# Tuning a nanobody against a DUF3574 protein

The target is a bacterial DUF3574 domain-containing protein. The binder, a nanobody, is modelled on a site made mostly of helices, with a few loop and strand residues.

Target sequence: MSAGRPAAPALLLGALLAGCAPPRALPAPAPAAQGQVDDRLFFGRSISGGGAVSDEEWRAFVEEVVAPRFPDGMTVWRAEGAWRGADGRTTREPTLVLEVVHPAGAAGDSAVAAIAREYRRRFRQEAVLRVAAPVRMELYR

Starting nanobody: QVQLQESGGGLVQPGGSLRLSCAASGTTFSKSGGGWYRQAPGKERELVASIGSKDYITYAESVEGRFTISRDNVKNTLYLQMNSLKPEDTAMYYCRDFRSNSWGQGTQVTVSS

Predicted complex (target, then binder):
Amino acid sequence: MSAGRPAAPALLLGALLAGCAPPRALPAPAPAAQGQVDDRLFFGRSISGGGAVSDEEWRAFVEEVVAPRFPDGMTVWRAEGAWRGADGRTTREPTLVLEVVHPAGAAGDSAVAAIAREYRRRFRQEAVLRVAAPVRMELYR
Amino acid sequence: QVQLQESGGGLVQPGGSLRLSCAASGTTFSKSGGGWYRQAPGKERELVASIGSKDYITYAESVEGRFTISRDNVKNTLYLQMNSLKPEDTAMYYCRDFRSNSWGQGTQVTVSS
């Protein structure tokens, strides 16, 4: 019985660029503020069973659900979405994108989740797409 | 001009109950919606409960099942029934009118031994 030891792996992948200097590092940014998350929620305006979320209904949703959780501000823009539903068919619909930048942590995550859950409940949505990424935030005054 | 007046705070033992009230003038909670926030020393103000113009209600996870928000449209008053109070519920509680973005002055809730 021979206990074969693997030879050291040939890590030639790291050497394939021999003689290439790494990209010059950018200067370090200013000391980071508290960790921040850029959160985007994608709200389709079509309602299961017919109809669409009206401008009045959207305004009420923002006033009653979004702004109470993110009083420092948000950005909303109009888009068109294309989604594959649970039935496998592609649906195209007007879509509202909500963007908020907020401190990382459970409080921000809970606020975003509550907004998504309430939208699904009020407007009978199958899902709300959330895209979140860590970011550096600066507010210029 | 919108005015909001909170009342009903006080000192209570753990497990006890309090009912907060917020009387409003210059706005109508049935049209604007409103909510209760709290701020403990050294912490950010947080939404505790909200009620919308069509009676949609939300709660913070930390209070769900213990707190109940309600609205009396005749009295134009927002309520927060707080049951099973814990020391971590100690905070200044604020009422807010969502449309006008107006706040009350707050009422202190203290839950201690």
């Amino acid at each position: 019985m021979s206990a074969g030891r693997p030879a050291a792996p040939a890590l030639l992948l790291g050497a394939l660029l021999a003689g290439c200097a790494p990209p010059r590092a950018l200067p370090a940014p200013a000391p980071a503020a508290q960790g921040q998350v850029d959160d985007r929620l994608f709200f389709g305006r079509s309602i299961s069973g017919g109809g669409a979320v009206s401008d009045e209904e959207w305004r009420a949703f923002v006033e009653e659900v979004v702004a109470p959780r993110f009083p420092d501000g948000m950005t909303v823009w109009r888009a068109e979405g294309a989604w594959r539903g649970a039935d496998g068919r592609t649906t195209r619909e007007p879509t509202l994108v909500l963007e908020v930048v907020h401190p990382a942590g459970a409080a921000g995550d809970s606020a975003v989740a509550a907004i998504a859950r309430e939208y699904r409940r009020r407007f009978r949505q199958e899902a709300v797409l959330r895209v979140a990424a860590p970011v550096r935030m600066e507010l210029y005054r | 001009q919108v005015q909001l007046q909170e009342s009903g705070g006080g000192l209570v033992q753990p497990g006890g109950s309090l009912r907060l009230s917020c009387a409003a003038s210059g706005t109508t909670f049935s049209k604007s919606g409103g909510g209760w926030y709290r701020q403990a020393p050294g912490k950010e103000r947080e939404l505790v409960a909200s009620i919308g113009s069509k009676d949609y209600i939300t709660y913070a996870e930390s209070v769900e099942g213990r707190f109940t928000i309600s609205r009396d449209n005749v009295k134009n008053t927002l309520y927060l029934q707080m049951n099973s109070l814990k020391p971590e519920d100690t905070a200044m509680y604020y009422c807010r009118d969502f449309r006008s973005n107006s706040w009350g002055q707050g009422t202190q809730v203290t839950v201690s031994s």

All structures and binding outcomes here come from computation, and none has been measured. Residues are numbered sequentially along each chain, not by an antibody scheme. Each mutant is made from, and compared with, the parent: the best design up to that point.

At the start, the binder's framework residues Y37 and L47 lie against target P68. In CDR2, S53 hydrogen-bonds to target E64 and T58 to target R69, while Y56 rests on target R121 and R122. In CDR3, F98 touches target E64 and P68, and R99 pairs with target E63.

## CDR3 and CDR2 along target E63 to P68

What happens with R96V, in the binder's CDR3?

Prediction: The mutant ranks far lower. R96 only grazes target A67 and P68, yet with valine the binder cannot be placed reliably. Such light contacts do not explain the loss, though arginine's charge or reach may matter.

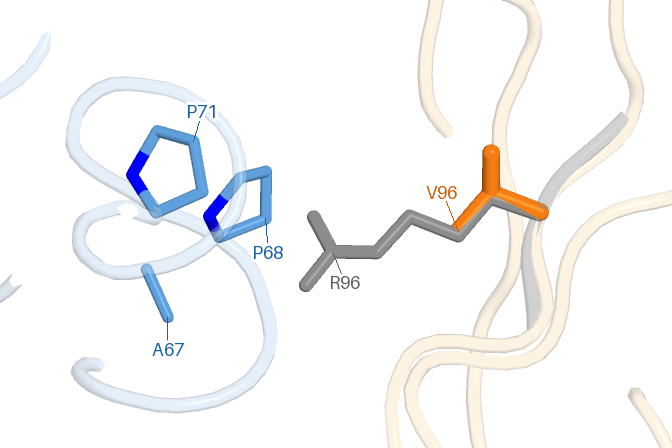
R96V on the parent's pose near target A67, P68 and P71, with the old side chain gray, the new one orange and target residues blue. Each close-up shows one of several predicted models, with close polar atoms joined by dashes; some don't hold up in repeat predictions, and the text doesn't count them.

How does G52N, in CDR2, compare?

Prediction: Its rank is about the same, and the parent stays. Glycine brushes target E64, and asparagine brushes both E63 and E64. The binder shifts, so that its E44 hydrogen-bonds to target Q34, its S50 meets target P68 and its Y56 meets target E64. These gains may be offset by the loss of the hydrogen bonds from binder S53 and T58.

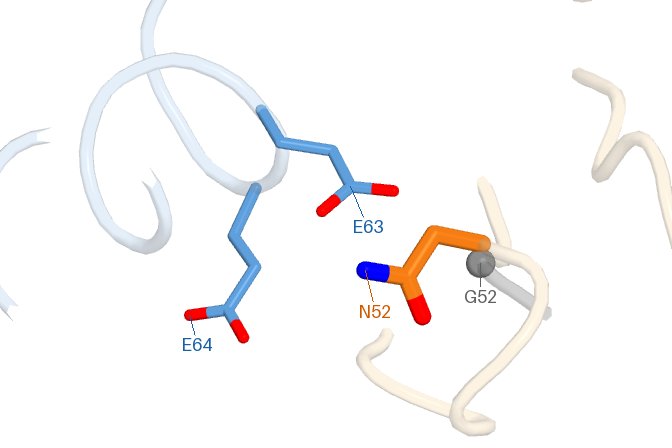
G52N beside target E63 and E64, with the parent laid onto the new pose.

What if G52D and R96E come together?

Prediction: The pair ranks far lower. The light contacts of both residues give way to an uncertain pose. Two new carboxylates could be repelled by target E63 and E64, but neither is tested alone, and R96V suggests that losing the arginine could be enough.

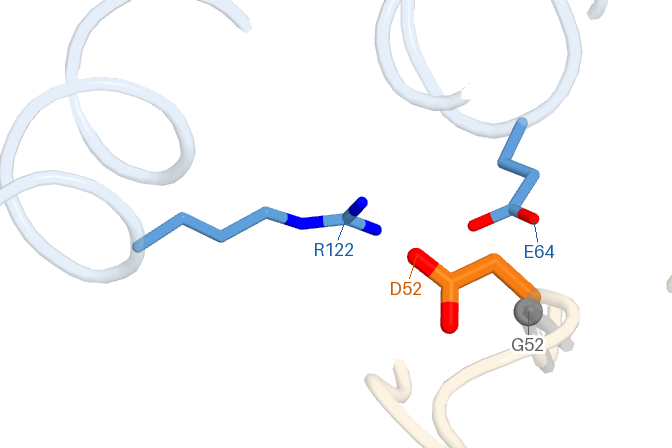
G52D on the parent's pose, near target E64 and R122.

Where does R99N, in CDR3, leave the design?

Prediction: It ranks far below the parent. Neutral asparagine cannot reproduce arginine's salt bridge to target E63, and no dependable pose emerges. The charge pair probably helps to anchor the binder.

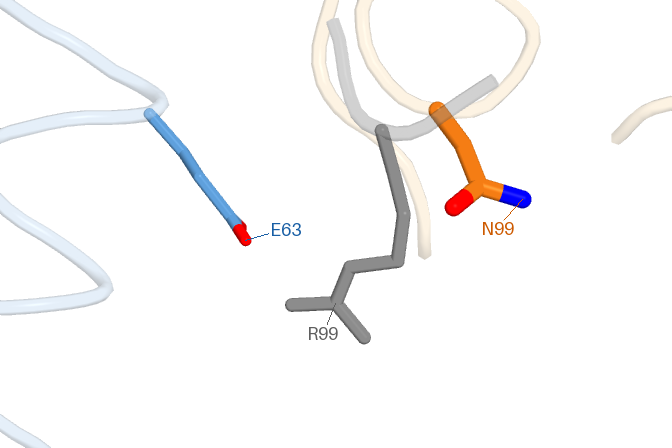
R99N beside target E63.

And R99K, at the same position?

Prediction: This mutant ranks lower, though less severely. Lysine keeps the positive charge that paired with target E63, but the pose is still uncertain. Charge seems to be only part of the requirement, with arginine's longer reach and forked hydrogen-bonding group perhaps supplying the rest.

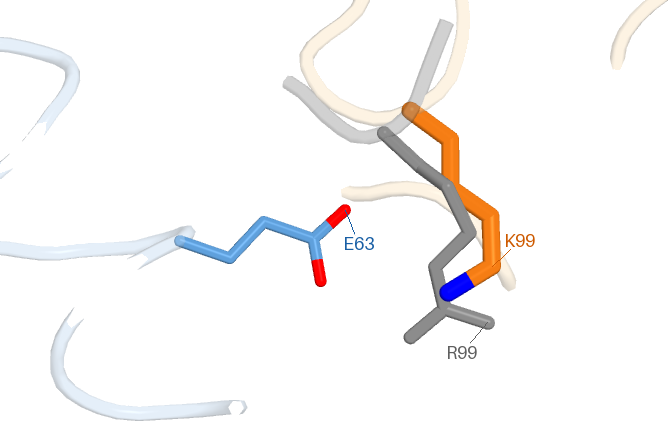
R99K beside target E63.

What does S50R do in CDR2?

Prediction: The rank falls steeply. Serine makes only glancing contact with target E64, and the arginine mutant has no well-defined placement. A nearby opposite charge is not sufficient, possibly because a long side chain has no room here.

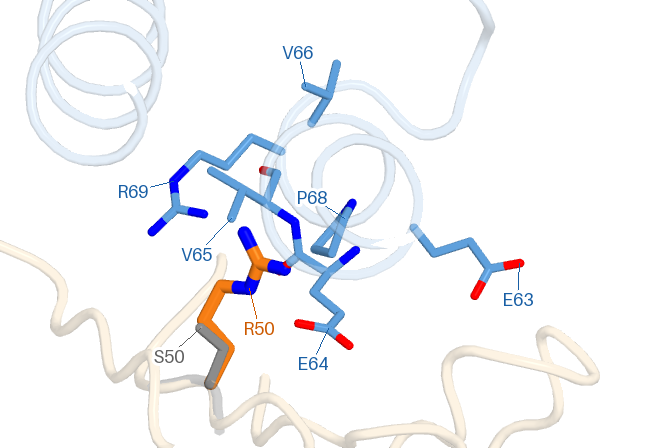
S50R on the parent's pose, with target residues including E63, E64, P68 and R69.

How do G52L and R99E fare together?

Prediction: They rank far lower, with no trustworthy pose. Leucine adds bulk where glycine skimmed target E64, while glutamate puts a like charge where arginine paired with target E63. The earlier R99 mutants suggest that the reversal could suffice, so leucine's share is unknown.

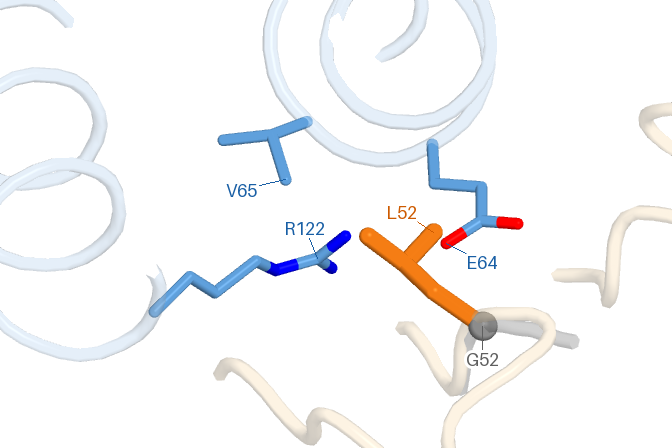
G52L on the parent's pose, near target E64, V65 and R122.

## CDR2 and target E63 and E64

What follows from T28D in CDR1 together with S53R in CDR2?

Prediction: The mutant ranks higher, and both mutations pass into the new parent. Binder position 28 has no lasting target contact before or after. R53 keeps the backbone hydrogen bond to target E64, replaces serine's side-chain bond with salt bridges to target E63 and E64, and leans on target A60. Arginine suits this acidic pair chemically, but the comparison does not separate the two mutations.

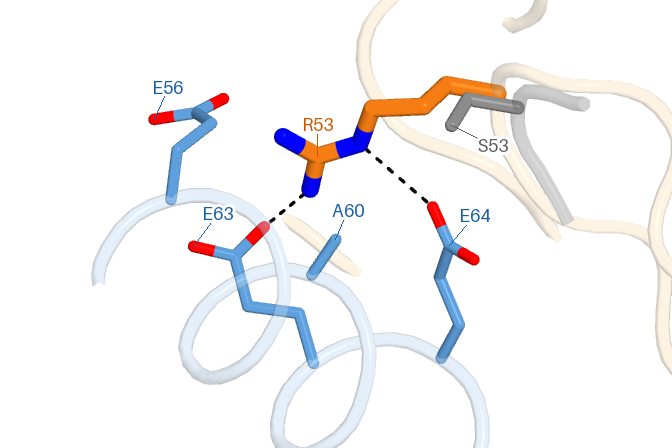
S53R with target E56, A60, E63 and E64.

On this parent, what is the effect of G52K?

Prediction: It ranks far lower. Glycine's faint contact with target E64 is replaced by an unresolved pose, despite lysine's complementary charge. Since asparagine was tolerated, lysine may be too long, or its charge badly placed.

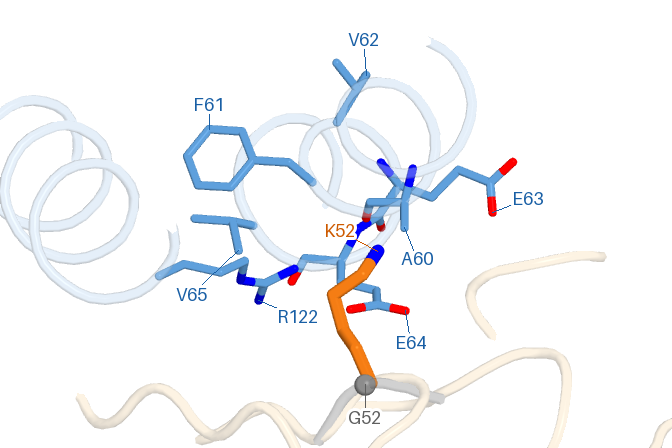
G52K on the parent's pose, with target A60 through V65 and R122.

What about G52R combined with R99S?

Prediction: The combination ranks far lower and cannot be positioned with confidence. It puts a large residue in place of the glycine near target E64 and removes the salt bridge to target E63. Earlier single mutants suggest that either could be costly.

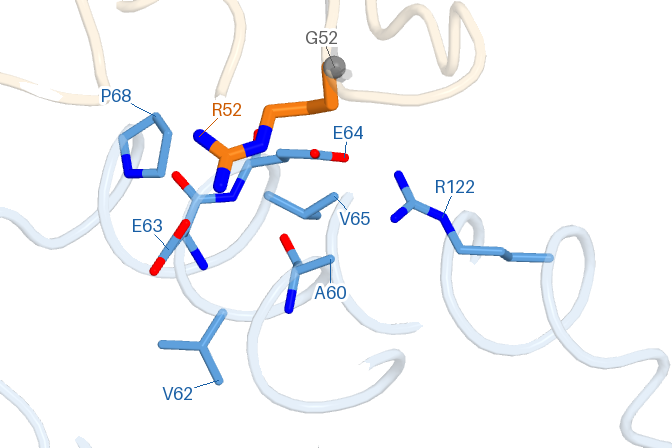
G52R on the parent's pose, with target residues including E63, E64, P68 and R122.

Where do R53S and Y56V, both in CDR2, place the design?

Prediction: It ranks far below the parent, and its pose is uncertain. Serine cannot form R53's salt bridges to target E63 and E64, and valine lacks the aromatic ring that lay against target R122. Both losses may contribute.

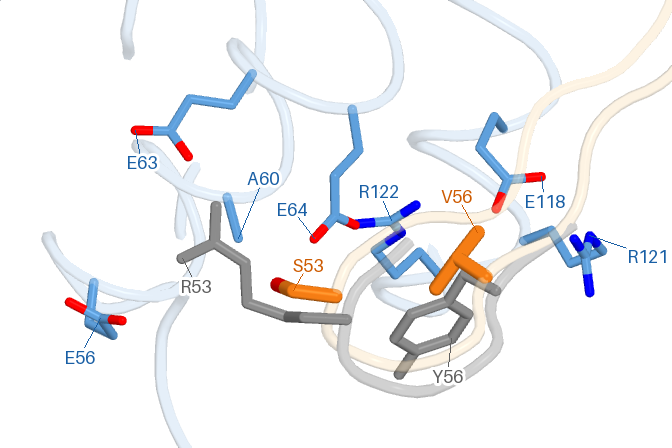
R53S and Y56V on the parent's pose, with target residues including E63, E64, E118 and R122.

What does R53V do by itself?

Prediction: The mutant ranks lower. Valine retains the backbone hydrogen bond to target E64 but loses both salt bridges and the contact with target A60. Binder E61 gains a hydrogen bond to target S110, while binder Y37 loses its bond to the backbone of target P68. With binder D28 unchanged, this supports a contribution from the R53 side chain itself.

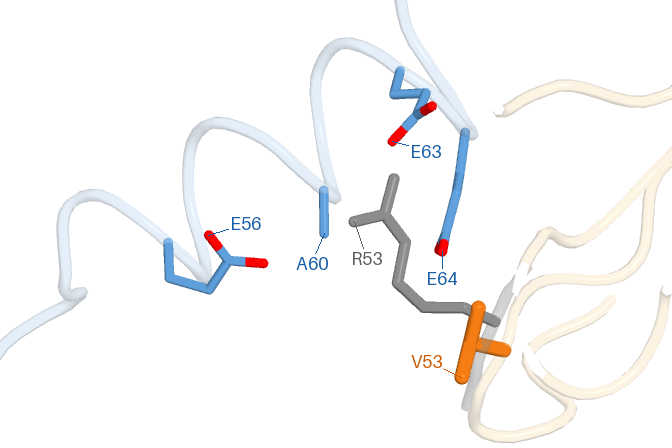
R53V with target E56, A60, E63 and E64.

## CDR2 between target E64 and R122

How does the design respond to K54R, in CDR2?

Prediction: It ranks higher and becomes the parent. Neither lysine nor arginine holds a steady target contact, but the pose moves. Binder E44 reaches target P103, and binder Y56 touches target E64 and hydrogen-bonds to target E118. Binder R53 gives up its contacts with target A60 and E64, keeping the bridge to E63. The benefit appears indirect, and the contacts do not show why the shift occurs.

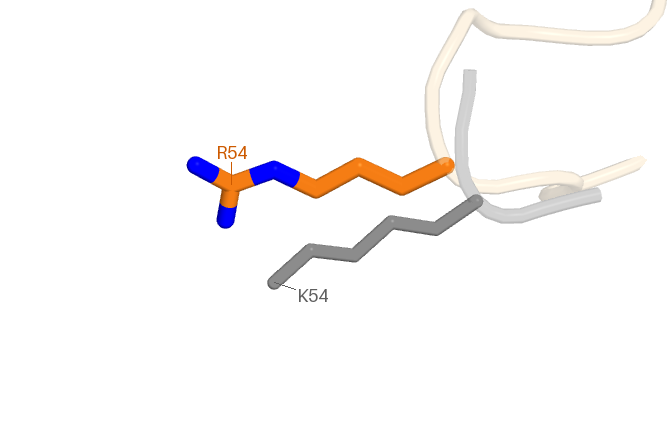
K54R with the parent laid onto the new pose and no target residue close enough to draw.

What happens when R53S is paired with Y56R?

Prediction: The rank drops sharply, and no reliable pose remains. In the parent, R53 bridges to target E63, while Y56 lies against target E64, E118 and R122 and hydrogen-bonds to the latter two. Serine removes the bridge, and arginine at 56 might be repelled by target R122, but their effects cannot be separated.

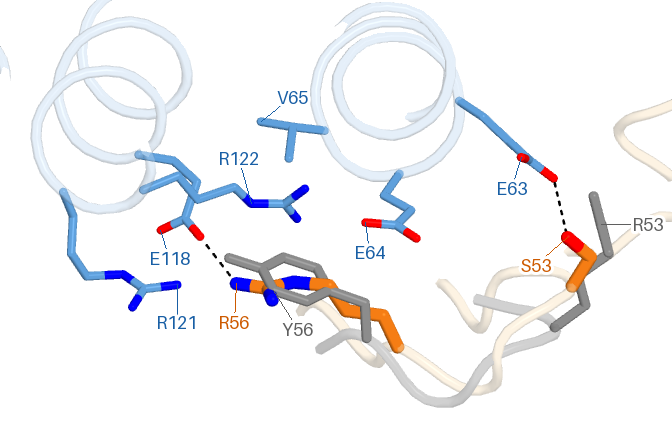
Y56R and R53S with target E63, E64, V65, E118, R121 and R122.

How does G52S compare with the parent?

Prediction: It ranks higher and is carried forward. Glycine has no stable target contact in this parent, whereas serine settles against target E64. Binder Y56 gains contact with target V65 but loses its packing against target E118 and its hydrogen bond to target R122. Binder T58 now rests against target R69. Serine may fill a small space that asparagine uses less well and lysine overfills, although those were tried on different parents.

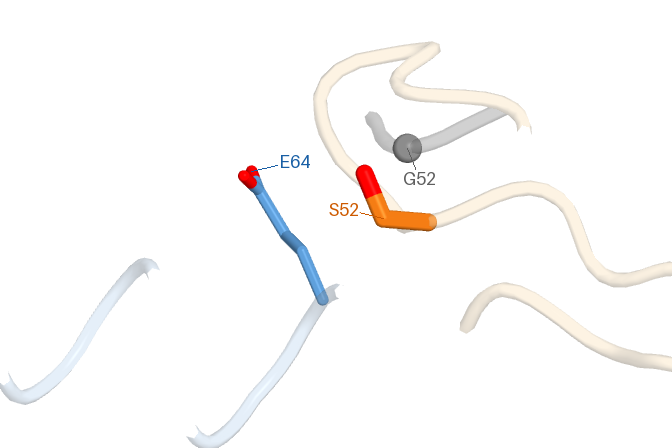
G52S beside target E64.

What does R54Y do?

Prediction: This mutant ranks far lower, so R54 stays. Arginine only skims target A60 and E64, yet tyrosine leaves the pose unresolved. Losing positive charge near an acidic surface may matter, but these contacts are too slight to explain the drop, and charge alone cannot explain arginine's advantage over lysine.

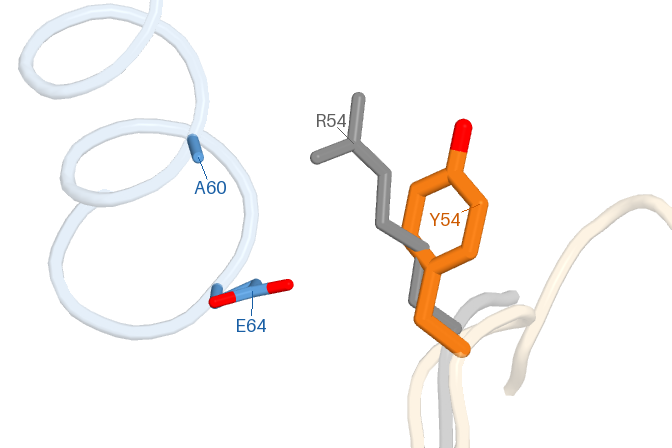
R54Y on the parent's pose, near target A60 and E64.

## The whole interface

The best design carries T28D, G52S, S53R and K54R. It ranks far higher than the start, and its interface is predicted with moderate confidence.

Final nanobody: QVQLQESGGGLVQPGGSLRLSCAASGTDFSKSGGGWYRQAPGKERELVASISRRDYITYAESVEGRFTISRDNVKNTLYLQMNSLKPEDTAMYYCRDFRSNSWGQGTQVTVSS

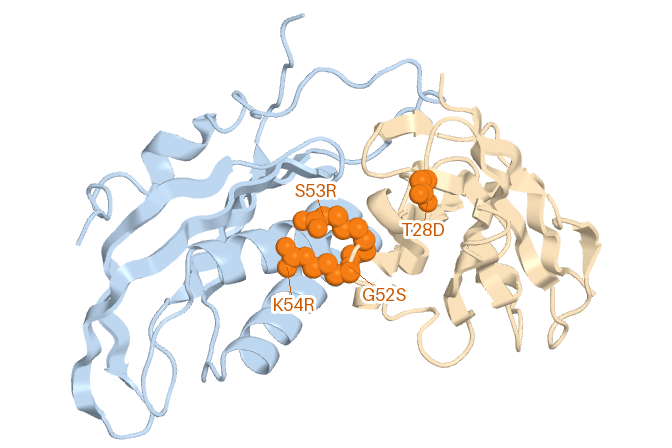
The final complex, with the target pale blue, the binder pale orange and side chains that differ from the start as orange spheres.

The predictions favor arginine at particular binder positions. R53 pairs with target E63, and R96 ends up against target P71. R54 and R99 outrank the alternatives tried, although neither is among the final design's main contacts. Small side chains are favored at binder 50 and 52, where serines meet target P68 and E64 respectively.

Binder Y56 lies across target E64 and V65 and hydrogen-bonds to target E118, so tyrosine looks suitable, though it is only ever replaced alongside R53S. Binder Y37, L47 and F98 surround target P68 with aromatic and aliphatic surface, binder T58 and the Y59 backbone hydrogen-bond to target R69, and binder E44 touches target P103. These positions are untested by mutation, and binder D28 has no demonstrated role.

The predictions disfavor long side chains at binder 50 and 52, even positive ones, and replacement of the arginines at 53, 54, 96 or 99. They favor a binder that covers target P68, stays small directly beside target E64, and reaches target E63 with an arginine.